# Side-chain replacements in a minibinder against a NifU family protein

The target was a SUF system NifU family Fe-S cluster assembly protein from the DPANN group, possibly a single domain of it.

Target sequence: MNAVTDQRDFAGEGMYREHILDHYKHPRNFGEWKTCSVSHKELNPVCGDQLSFQLNMDEKGVVKDVRFSGQGCAISIASASLLSDEIKGKTIDQINALSRDTVQELLGVTLGPSRLKCAMLSLDTVKNACQIYQKYHAGGKKHGGH

Starting binder sequence: QFFSLKELEMILRAALRYVLKLERKFYEEDRKNEKNEENEKIARIRRIIIKSLKRIVRSPFRILKELRKLQ

The predicted pose of the binder on its target:
């Protein structure tokens, strides 16, 4: 008898599972553009999950639109789907302020370490895309002037 | 007279489920619509509404989580 191993103790597991499955089966902003402001891909070498994010930025450095593609577990894809809607209308500074807690809040759950790795692939990919955009767009110092 | 914490949680979960279904419906309709300035404006407004509804429904979960600690 194993009553103490009942896994229902953290109410809401069924709800966030349904929420996550919806975004896994029907990912928002899924696809690829031929041209965009920045594109970046990350691979999780441990499990083989991979995500690509493409961002279109306006003149003020605000994310106007997003696409993502890739392959992964339900947590990875659902996290990317939810994050893709969340970052529309945000500046890079606002995106850089997003955290592990933000991702768990979007999913509606607190995750254990292994599932958190899956969830964080999306945010890591977006932050790295923003970093690449900033380098390309940044006003680096010019010397010479010939 | 008053809803229990369990009943309040069930109501909030049903509301979230409804918002997610509405989001999917809007997403599918927006994909099918002809791309023009008016339809893009409507799609943007719908996306703003969905984002606001998600925030409204999700915020009480933090409060509900704290209240369940008192039981």
């Amino acid at each position: 008898m194993n009553a103490v191993t009942d896994q229902r103790d953290f109410a809401g597991e069924g709800m966030y599972r349904e929420h996550i499955l919806d975004h896994y089966k029907h990912p928002r902003n899924f696809g690829e553009w031929k041209t965009c402001s920045v594109s970046h891909k990350e691979l999780n070498p441990v499990c083989g999950d991979q995500l690509s994010f493409q961002l279109n930025m306006d003149e003020k450095g605000v994310v106007k639109d997003v696409r993502f593609s890739g392959q992964g577990c339900a947590i990875s894809i659902a996290s990317a789907s939810l994050l893709s809607d969340e970052i529309k209308g945000k500046t890079i500074d606002q995106i850089n302020a997003l955290s592990r807690d933000t991702v768990q809040e979007l999913l509606g759950v607190t995750l254990g370490p292994s599932r958190l790795k899956c969830a964080m692939l999306s945010l890591d990919t977006v932050k790295n895309a923003c970093q690449i955009y900033q380098k390309y767009h940044a006003g680096g110092k010019k010397h010479g002037g010939h | 007279q008053f809803f229990s914490l369990k009943e309040l949680e069930m109501i909030l979960r049903a509301a979230l489920r409804y918002v997610l279904k509405l989001e999917r419906k809007f997403y599918e309709e927006d994909r099918k619509n002809e791309k023009n300035e008016e339809n893009e404006k409507i799609a943007r407004i719908r996306r703003i509404i969905i984002k606001s509804l998600k925030r409204i429904v999700r915020s009480p979960f933090r409060i509900l989580k704290e209240l369940r600690k008192l039981q």

The site comprised the target's helical residues Met15, Tyr16, Glu18, His19, Asp22, His23, Leu82, Asp85 and Glu86, strand residues Lys64, Asp65 and Arg67, and loop residues Glu13, Gly14, His26, Arg28, Asn29 and Lys88. The binder had 71 residues, forming two helices joined by a loop, and initially could not be placed on the target with confidence.

All structures and binding effects described here were predicted by computation, not measured. Each step was compared with the parent, the best design up to that point.

## The two binder helices

Step 1 changed Phe61 to Tyr in the second helix, and predicted binding was essentially unchanged. Neither design docked reliably, so the added hydroxyl could not be assigned a partner. The parent was kept.

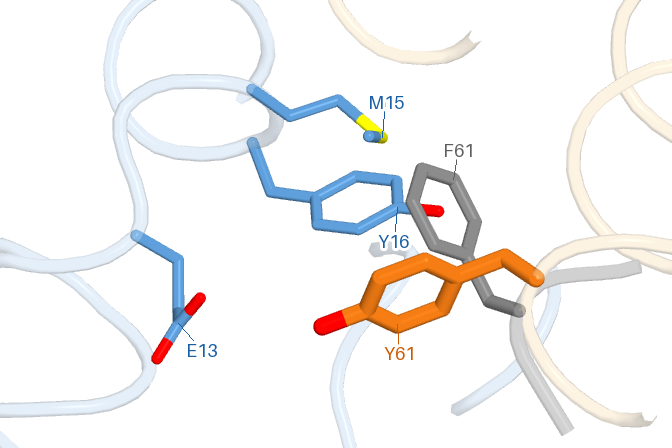
Phe61 to Tyr near target Glu13, Met15 and Tyr16, with the old side chain overlaid in gray, the new one in orange and target residues in blue. Here and below, any dashes link polar atoms that lie close in one sampled model; only those that persist from model to model count as bonds in the text.

Step 2 combined Glu9 to Gln and Leu16 to Ile in the first helix with Arg68 to Trp in the second. The set was predicted to be tolerated, without gain, and was not adopted. The binder's position remained uncertain.

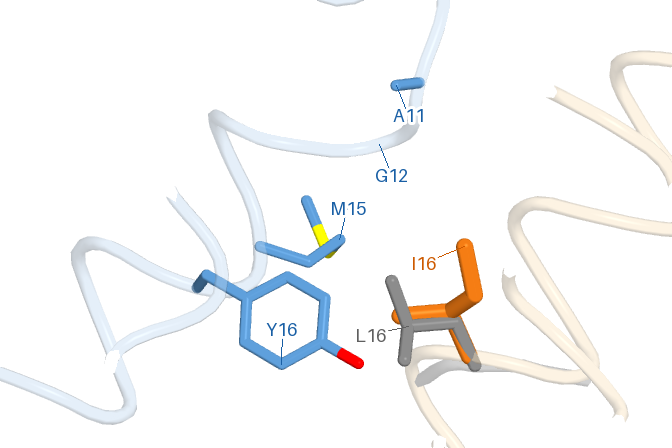
Leu16 to Ile, overlaid near target Ala11, Gly12, Met15 and Tyr16.

In step 3, Arg17 to His and Glu23 to Tyr in the first helix, with Lys54 to Leu in the second, gave weaker predicted binding. Three charged side chains were removed, but without a dependable pose none could be blamed.

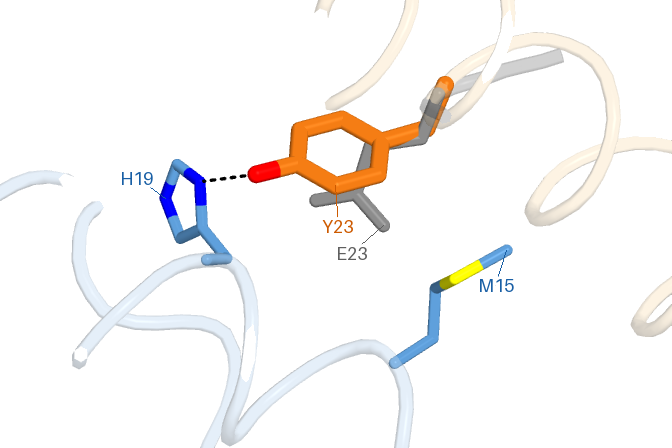
Glu23 to Tyr, overlaid near target Met15 and His19.

Step 4, Arg47 to Gln in the second helix, was inferior by the score. It substituted a neutral amide for a long cation, and no trustworthy contacts were available to explain the decline.

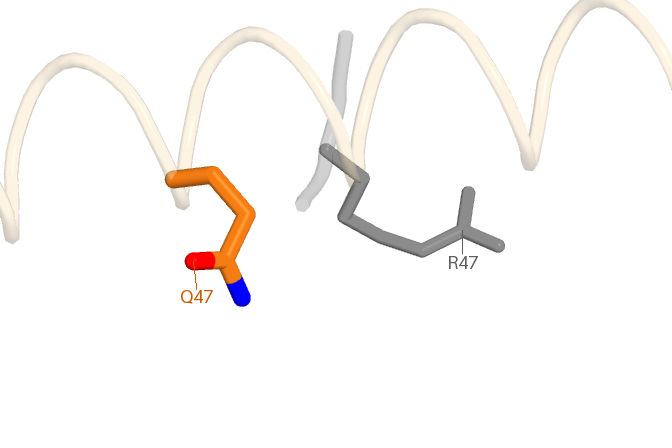
Arg47 to Gln, overlaid, with no target residue close enough to draw.

Step 5 made three replacements, Leu16 to Tyr, Tyr27 to Arg and Lys65 to Asp, together predicted to be damaging. Docking was still unresolved, leaving their separate effects unknown.

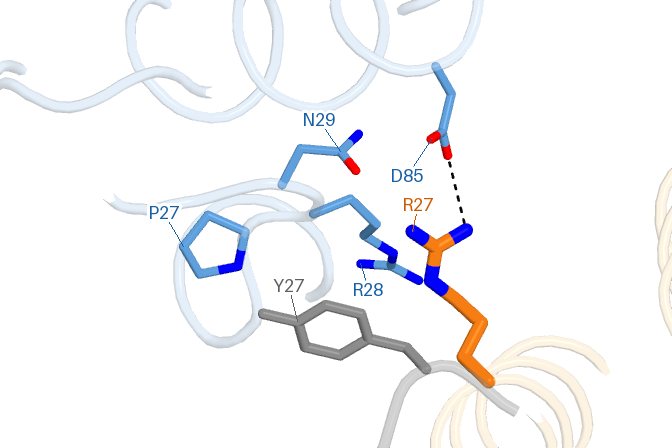
Tyr27 to Arg near target Pro27, Arg28, Asn29 and Asp85.

Step 6 changed Arg47 to Asn, and predicted binding weakened, again without a settled pose. Both amides had now fared worse than arginine, suggesting that its charge or reach mattered.

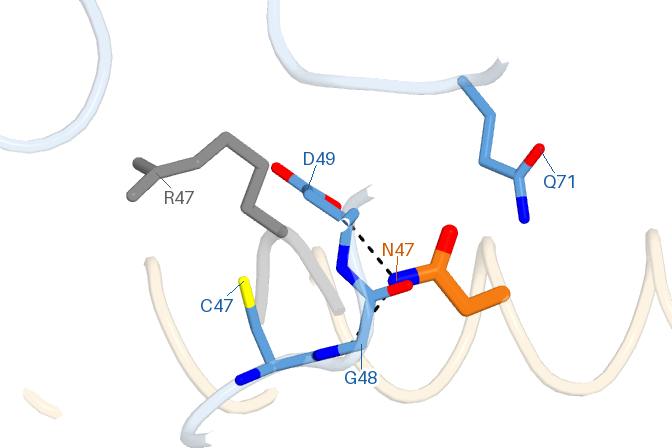
Arg47 to Asn, overlaid near target Cys47, Gly48, Asp49 and Gln71.

## The target helix around Met15 and its flanks

Step 7 changed Leu20 to Ile in the first helix. Predicted binding was much stronger, and the variant became the parent. The binder now had a credible pose, with Ile20 resting against target Glu18, His19 and Asp22. Moving the side chain's branch nearer the backbone may have improved the fit, although the leucine offered no reliable contacts for comparison.

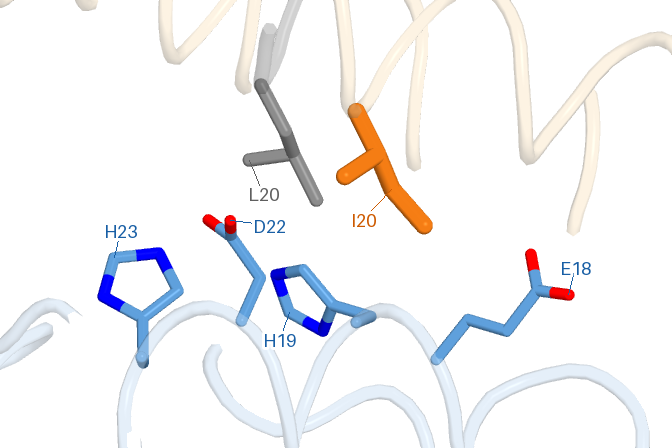
Leu20 to Ile beside target Glu18, His19, Asp22 and His23.

Leu12 to Asp, in step 8, was predicted to be damaging. The leucine, in the first helix, had lain against target Met15, whereas the aspartate found no lasting partner. The binder shifted, losing the contact between its Phe61 and Met15 and the salt bridge from its Arg55 to target Glu105. A short carboxylate was probably a poor substitute for a hydrocarbon beside the nonpolar methionine.

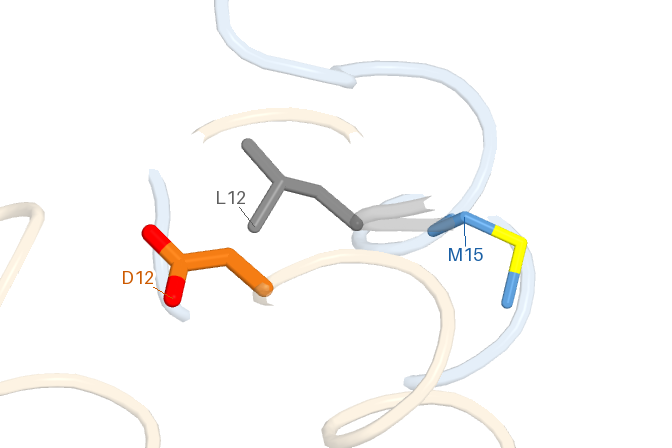
Leu12 to Asp near target Met15.

Step 9, Arg13 to Phe, gave weaker predicted binding. The arginine had hydrogen-bonded to the backbone of target Gly14 and touched Met15; with phenylalanine, the pose became uncertain again. The ring could not supply that hydrogen bond, on which this particular parent may have depended.

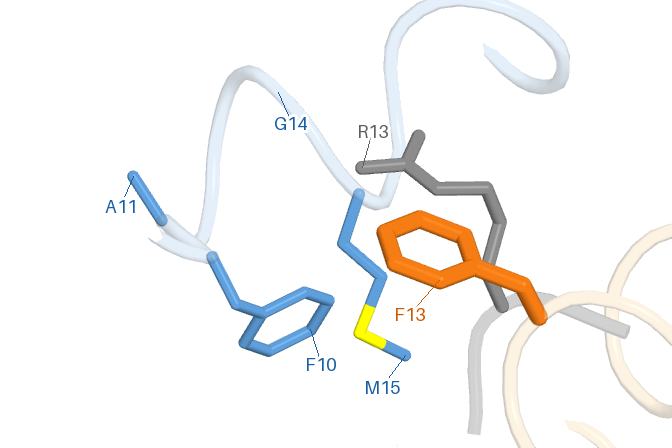
Arg13 to Phe near target Phe10, Ala11, Gly14 and Met15.

In step 10, Lys51 to Arg in the second helix proved inferior by the score. Both residues formed a salt bridge with target Glu86. Elsewhere, binder Glu23 gained a salt bridge to target Arg28 but approached the similarly charged Asp85. These mixed changes did not clearly explain the result.

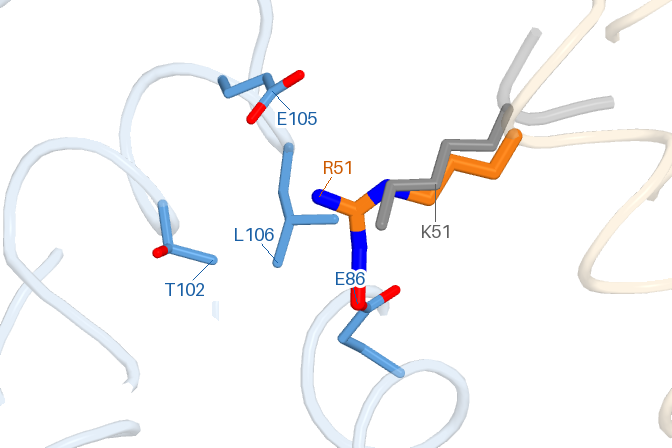
Lys51 to Arg near target Glu86, Thr102, Glu105 and Leu106.

Step 11 changed Arg58 to Phe, also in the second helix. This was predicted to be advantageous and was carried forward. The phenylalanine kept the arginine's contacts with target Tyr16 and Gly108 and added His19, suggesting that an uncharged ring suited this aromatic neighborhood. Binder Glu23 also paired with target Arg28, while binder Leu16 lost touch with target Tyr16.

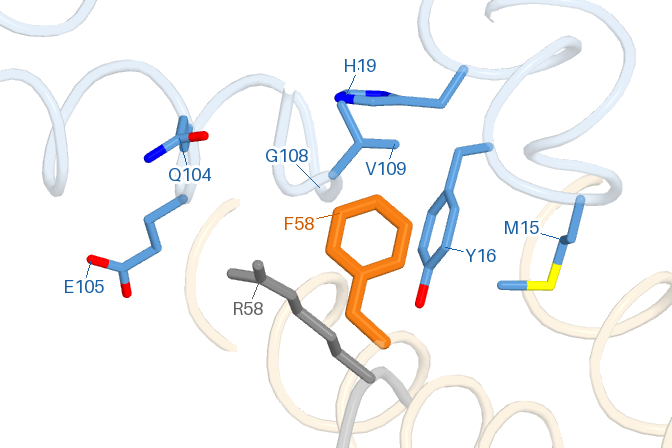
Arg58 to Phe among target Met15, Tyr16, His19, Glu105 and Gly108.

Step 12 combined Leu16 to Ile, Arg17 to Asn and Arg55 to Lys, and predicted binding was far weaker. In the parent, these residues had respectively touched target Met15, formed a salt bridge with Glu18 and formed another with Glu105. The variant could not be docked with confidence. Losing the charge opposite Glu18 was a plausible cause, but was not tested alone.

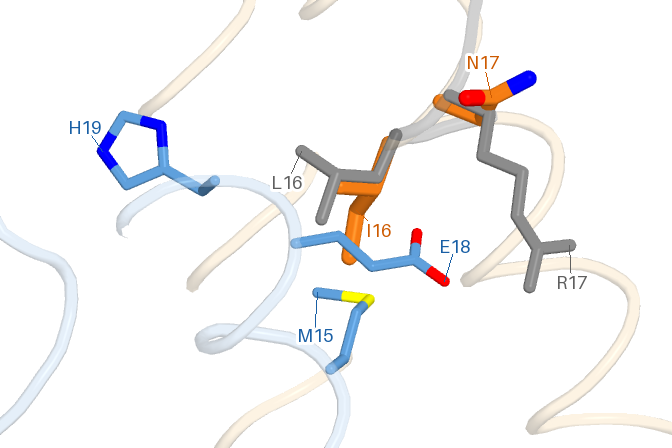
Arg17 to Asn and Leu16 to Ile, laid onto the parent's pose near target Met15, Glu18 and His19.

Step 13 revisited Phe61 to Tyr, which was superior by the score and entered the parent. The phenylalanine had touched target Met15 and Tyr16, while the tyrosine retained only Met15, and binder Ile20 lost contact with target His19. The contacts therefore did not account for the gain. The same replacement had been neutral in step 1, before the binder had a defined position.

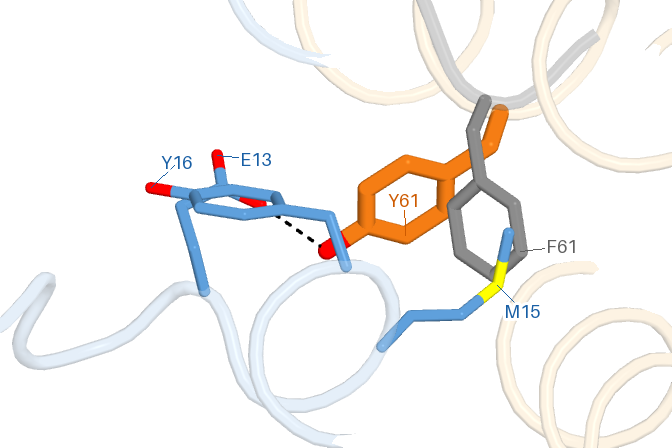
Phe61 to Tyr beside target Glu13, Met15 and Tyr16.

In step 14, Arg13 to Asn, Arg47 to His and Tyr61 to Trp were together predicted to be severely damaging. Asn13 kept contact with target Met15 but not Gly14. His47 stayed against target Asp85, added a hydrogen bond to its backbone and shed the arginine's unfavorable proximity to Lys88. Trp61 left Met15 for target Gly12 and Tyr16. The binder moved, separating its Phe58 from Met15 and its Arg55 from target Glu105. Poorer coverage of Met15 may have outweighed any local benefit.

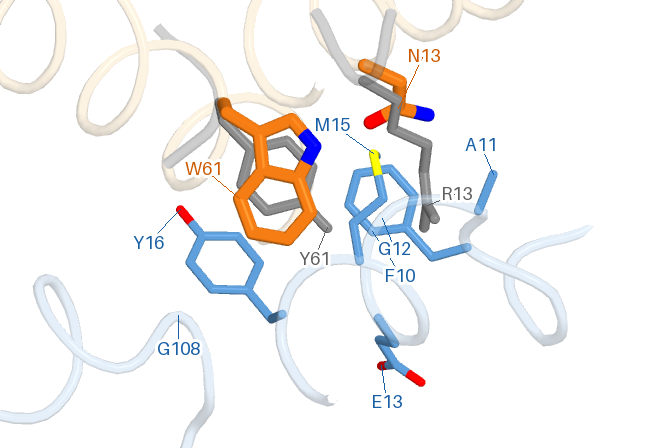
Tyr61 to Trp and Arg13 to Asn, overlaid near target Gly12, Glu13, Met15 and Tyr16.

## The Arg28 loop and the interface edges

Step 15 changed Tyr27 to Asn and Asp30 to Phe in the first helix, and Asn36 to Thr in the loop. Predicted binding was much weaker. Tyr27 had leaned on target Arg28 and hydrogen-bonded to the Asn29 backbone, whereas Asn27 only grazed Arg28. Positions 30 and 36 had no persistent partners before or after. Binder Glu23 lost its hydrogen bond to target His23 and its packing against Arg28, and binder Arg24 left target His26, suggesting that this edge had loosened.

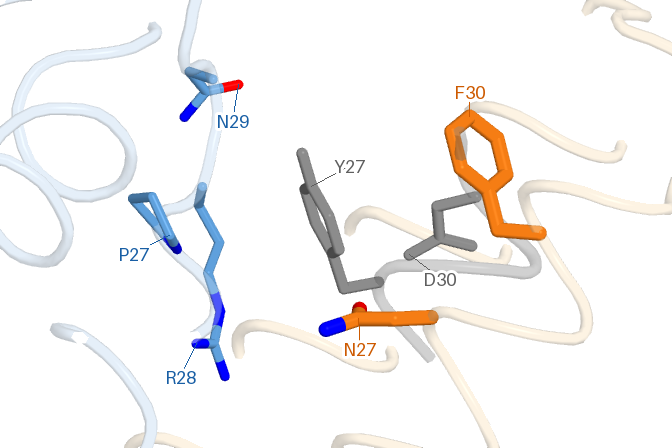
Tyr27 to Asn and Asp30 to Phe near target Pro27, Arg28 and Asn29.

Step 16 brought together Arg13 to Phe, Arg31 to Gln and Lys65 to Leu. Predicted binding was stronger, and all three were retained. Phe13 preserved the contacts with target Gly14 and Met15 and added Glu18. Position 31 had no stable partner in either form, and Leu65 gave up a salt bridge to target Glu13 for a marginal contact with Tyr16.

Unlike in step 9, the outgoing Arg13 had no hydrogen bond to Gly14, which may have made it easier to replace. The gain could not, however, be assigned to any one replacement.

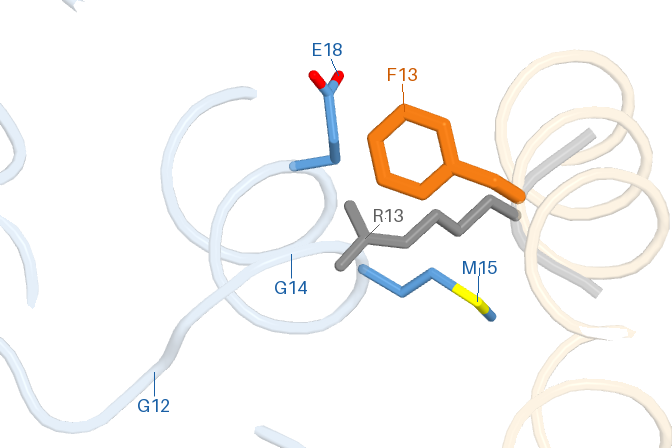
Arg13 to Phe beside target Gly12, Gly14, Met15 and Glu18.

Step 17 combined Ile20 to Leu, Tyr27 to Asn and Asp30 to Phe. The set was predicted to be advantageous and became the parent. Leu20 touched target His19 and Asp22, where isoleucine had touched Glu18 and Asp22. Asn27 preserved the tyrosine's contacts with target Arg28 and the Asn29 backbone, and added hydrogen bonds to Asn29 and Asp85. Phe30 reached target Asp65 and Lys88, which the aspartate had not engaged. These additions apparently outweighed losses that included the salt bridge between binder Arg55 and target Glu105.

An amide can both donate and accept hydrogen bonds, which may suit that polar loop. Yet the same replacements at 27 and 30 had fared badly in step 15, with a different parent and companion replacement, so their value seemed conditional. Likewise, the isoleucine that helped in step 7 was no longer required.

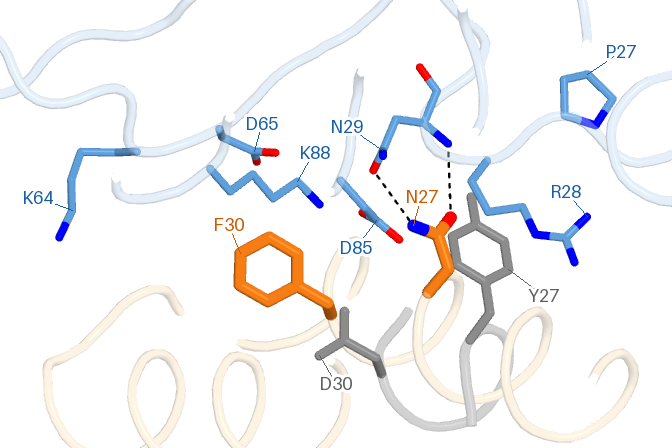
Tyr27 to Asn and Asp30 to Phe near target Arg28, Asn29, Asp65, Asp85 and Lys88.

Step 18, Glu38 to Ser in the second helix, gave far weaker predicted binding, and the parent was kept. Neither residue consistently touched the target, so contacts offered no explanation. Serine favors helices less than glutamate does, and an effect on the binder's own structure was possible.

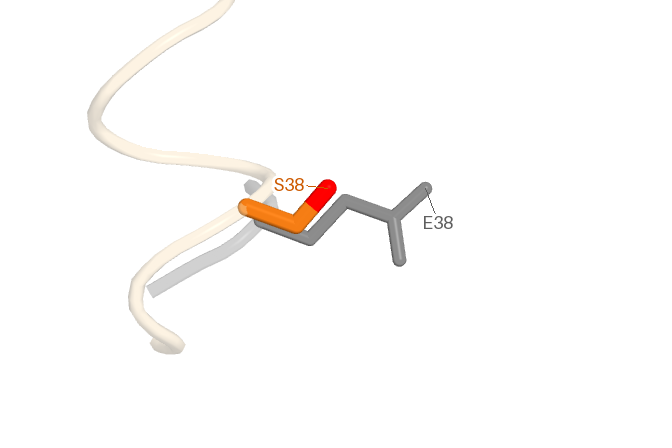
Glu38 to Ser, with no target residue close enough to draw.

## The complete interface

The best design came from step 17. It had a confidently modelled interface and was far superior to the start by the score. It carried Phe13, Asn27, Phe30, Gln31, Phe58, Tyr61 and Leu65, with position 20 restored to leucine.

Final binder sequence: QFFSLKELEMILFAALRYVLKLERKFNEEFQKNEKNEENEKIARIRRIIIKSLKRIVFSPYRILLELRKLQ

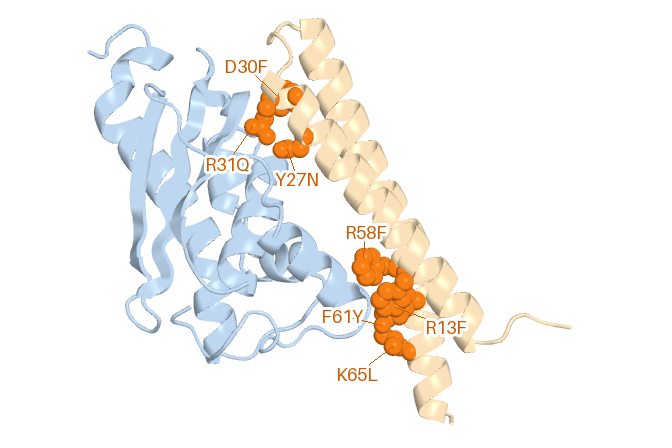
The final complex, with the target in pale blue, the binder in pale orange and side chains that differ from the start as orange spheres.

The predictions favored nonpolar and aromatic side chains around target Met15, supplied by binder Leu12, Phe13, Leu16, Phe58 and Tyr61. The last two also covered target Tyr16, and Tyr61 hydrogen-bonded to the Met15 backbone in the final model. A branched aliphatic residue at binder position 20 fitted against target His19 and Asp22, with the choice of isomer apparently depending on context.

Around this patch, the favored design offered complementary charges: binder Arg17 to target Glu18, Arg24 to Asp22, Glu23 to Arg28, Glu40 to Lys64 and Lys51 to Glu86. Binder Lys54 hydrogen-bonded to target His19 and His23, and binder Asn27 to target Asn29 and Asp85, while the ring of binder Phe30 lay against target Asp65 and Lys88.

In the backgrounds tested, the predictions disfavored aspartate at binder position 12, arginine at 51, neutral amides at 47 and serine at 38. Removing Arg17 or enlarging position 61 to tryptophan also warranted caution, although both were tried only alongside other replacements.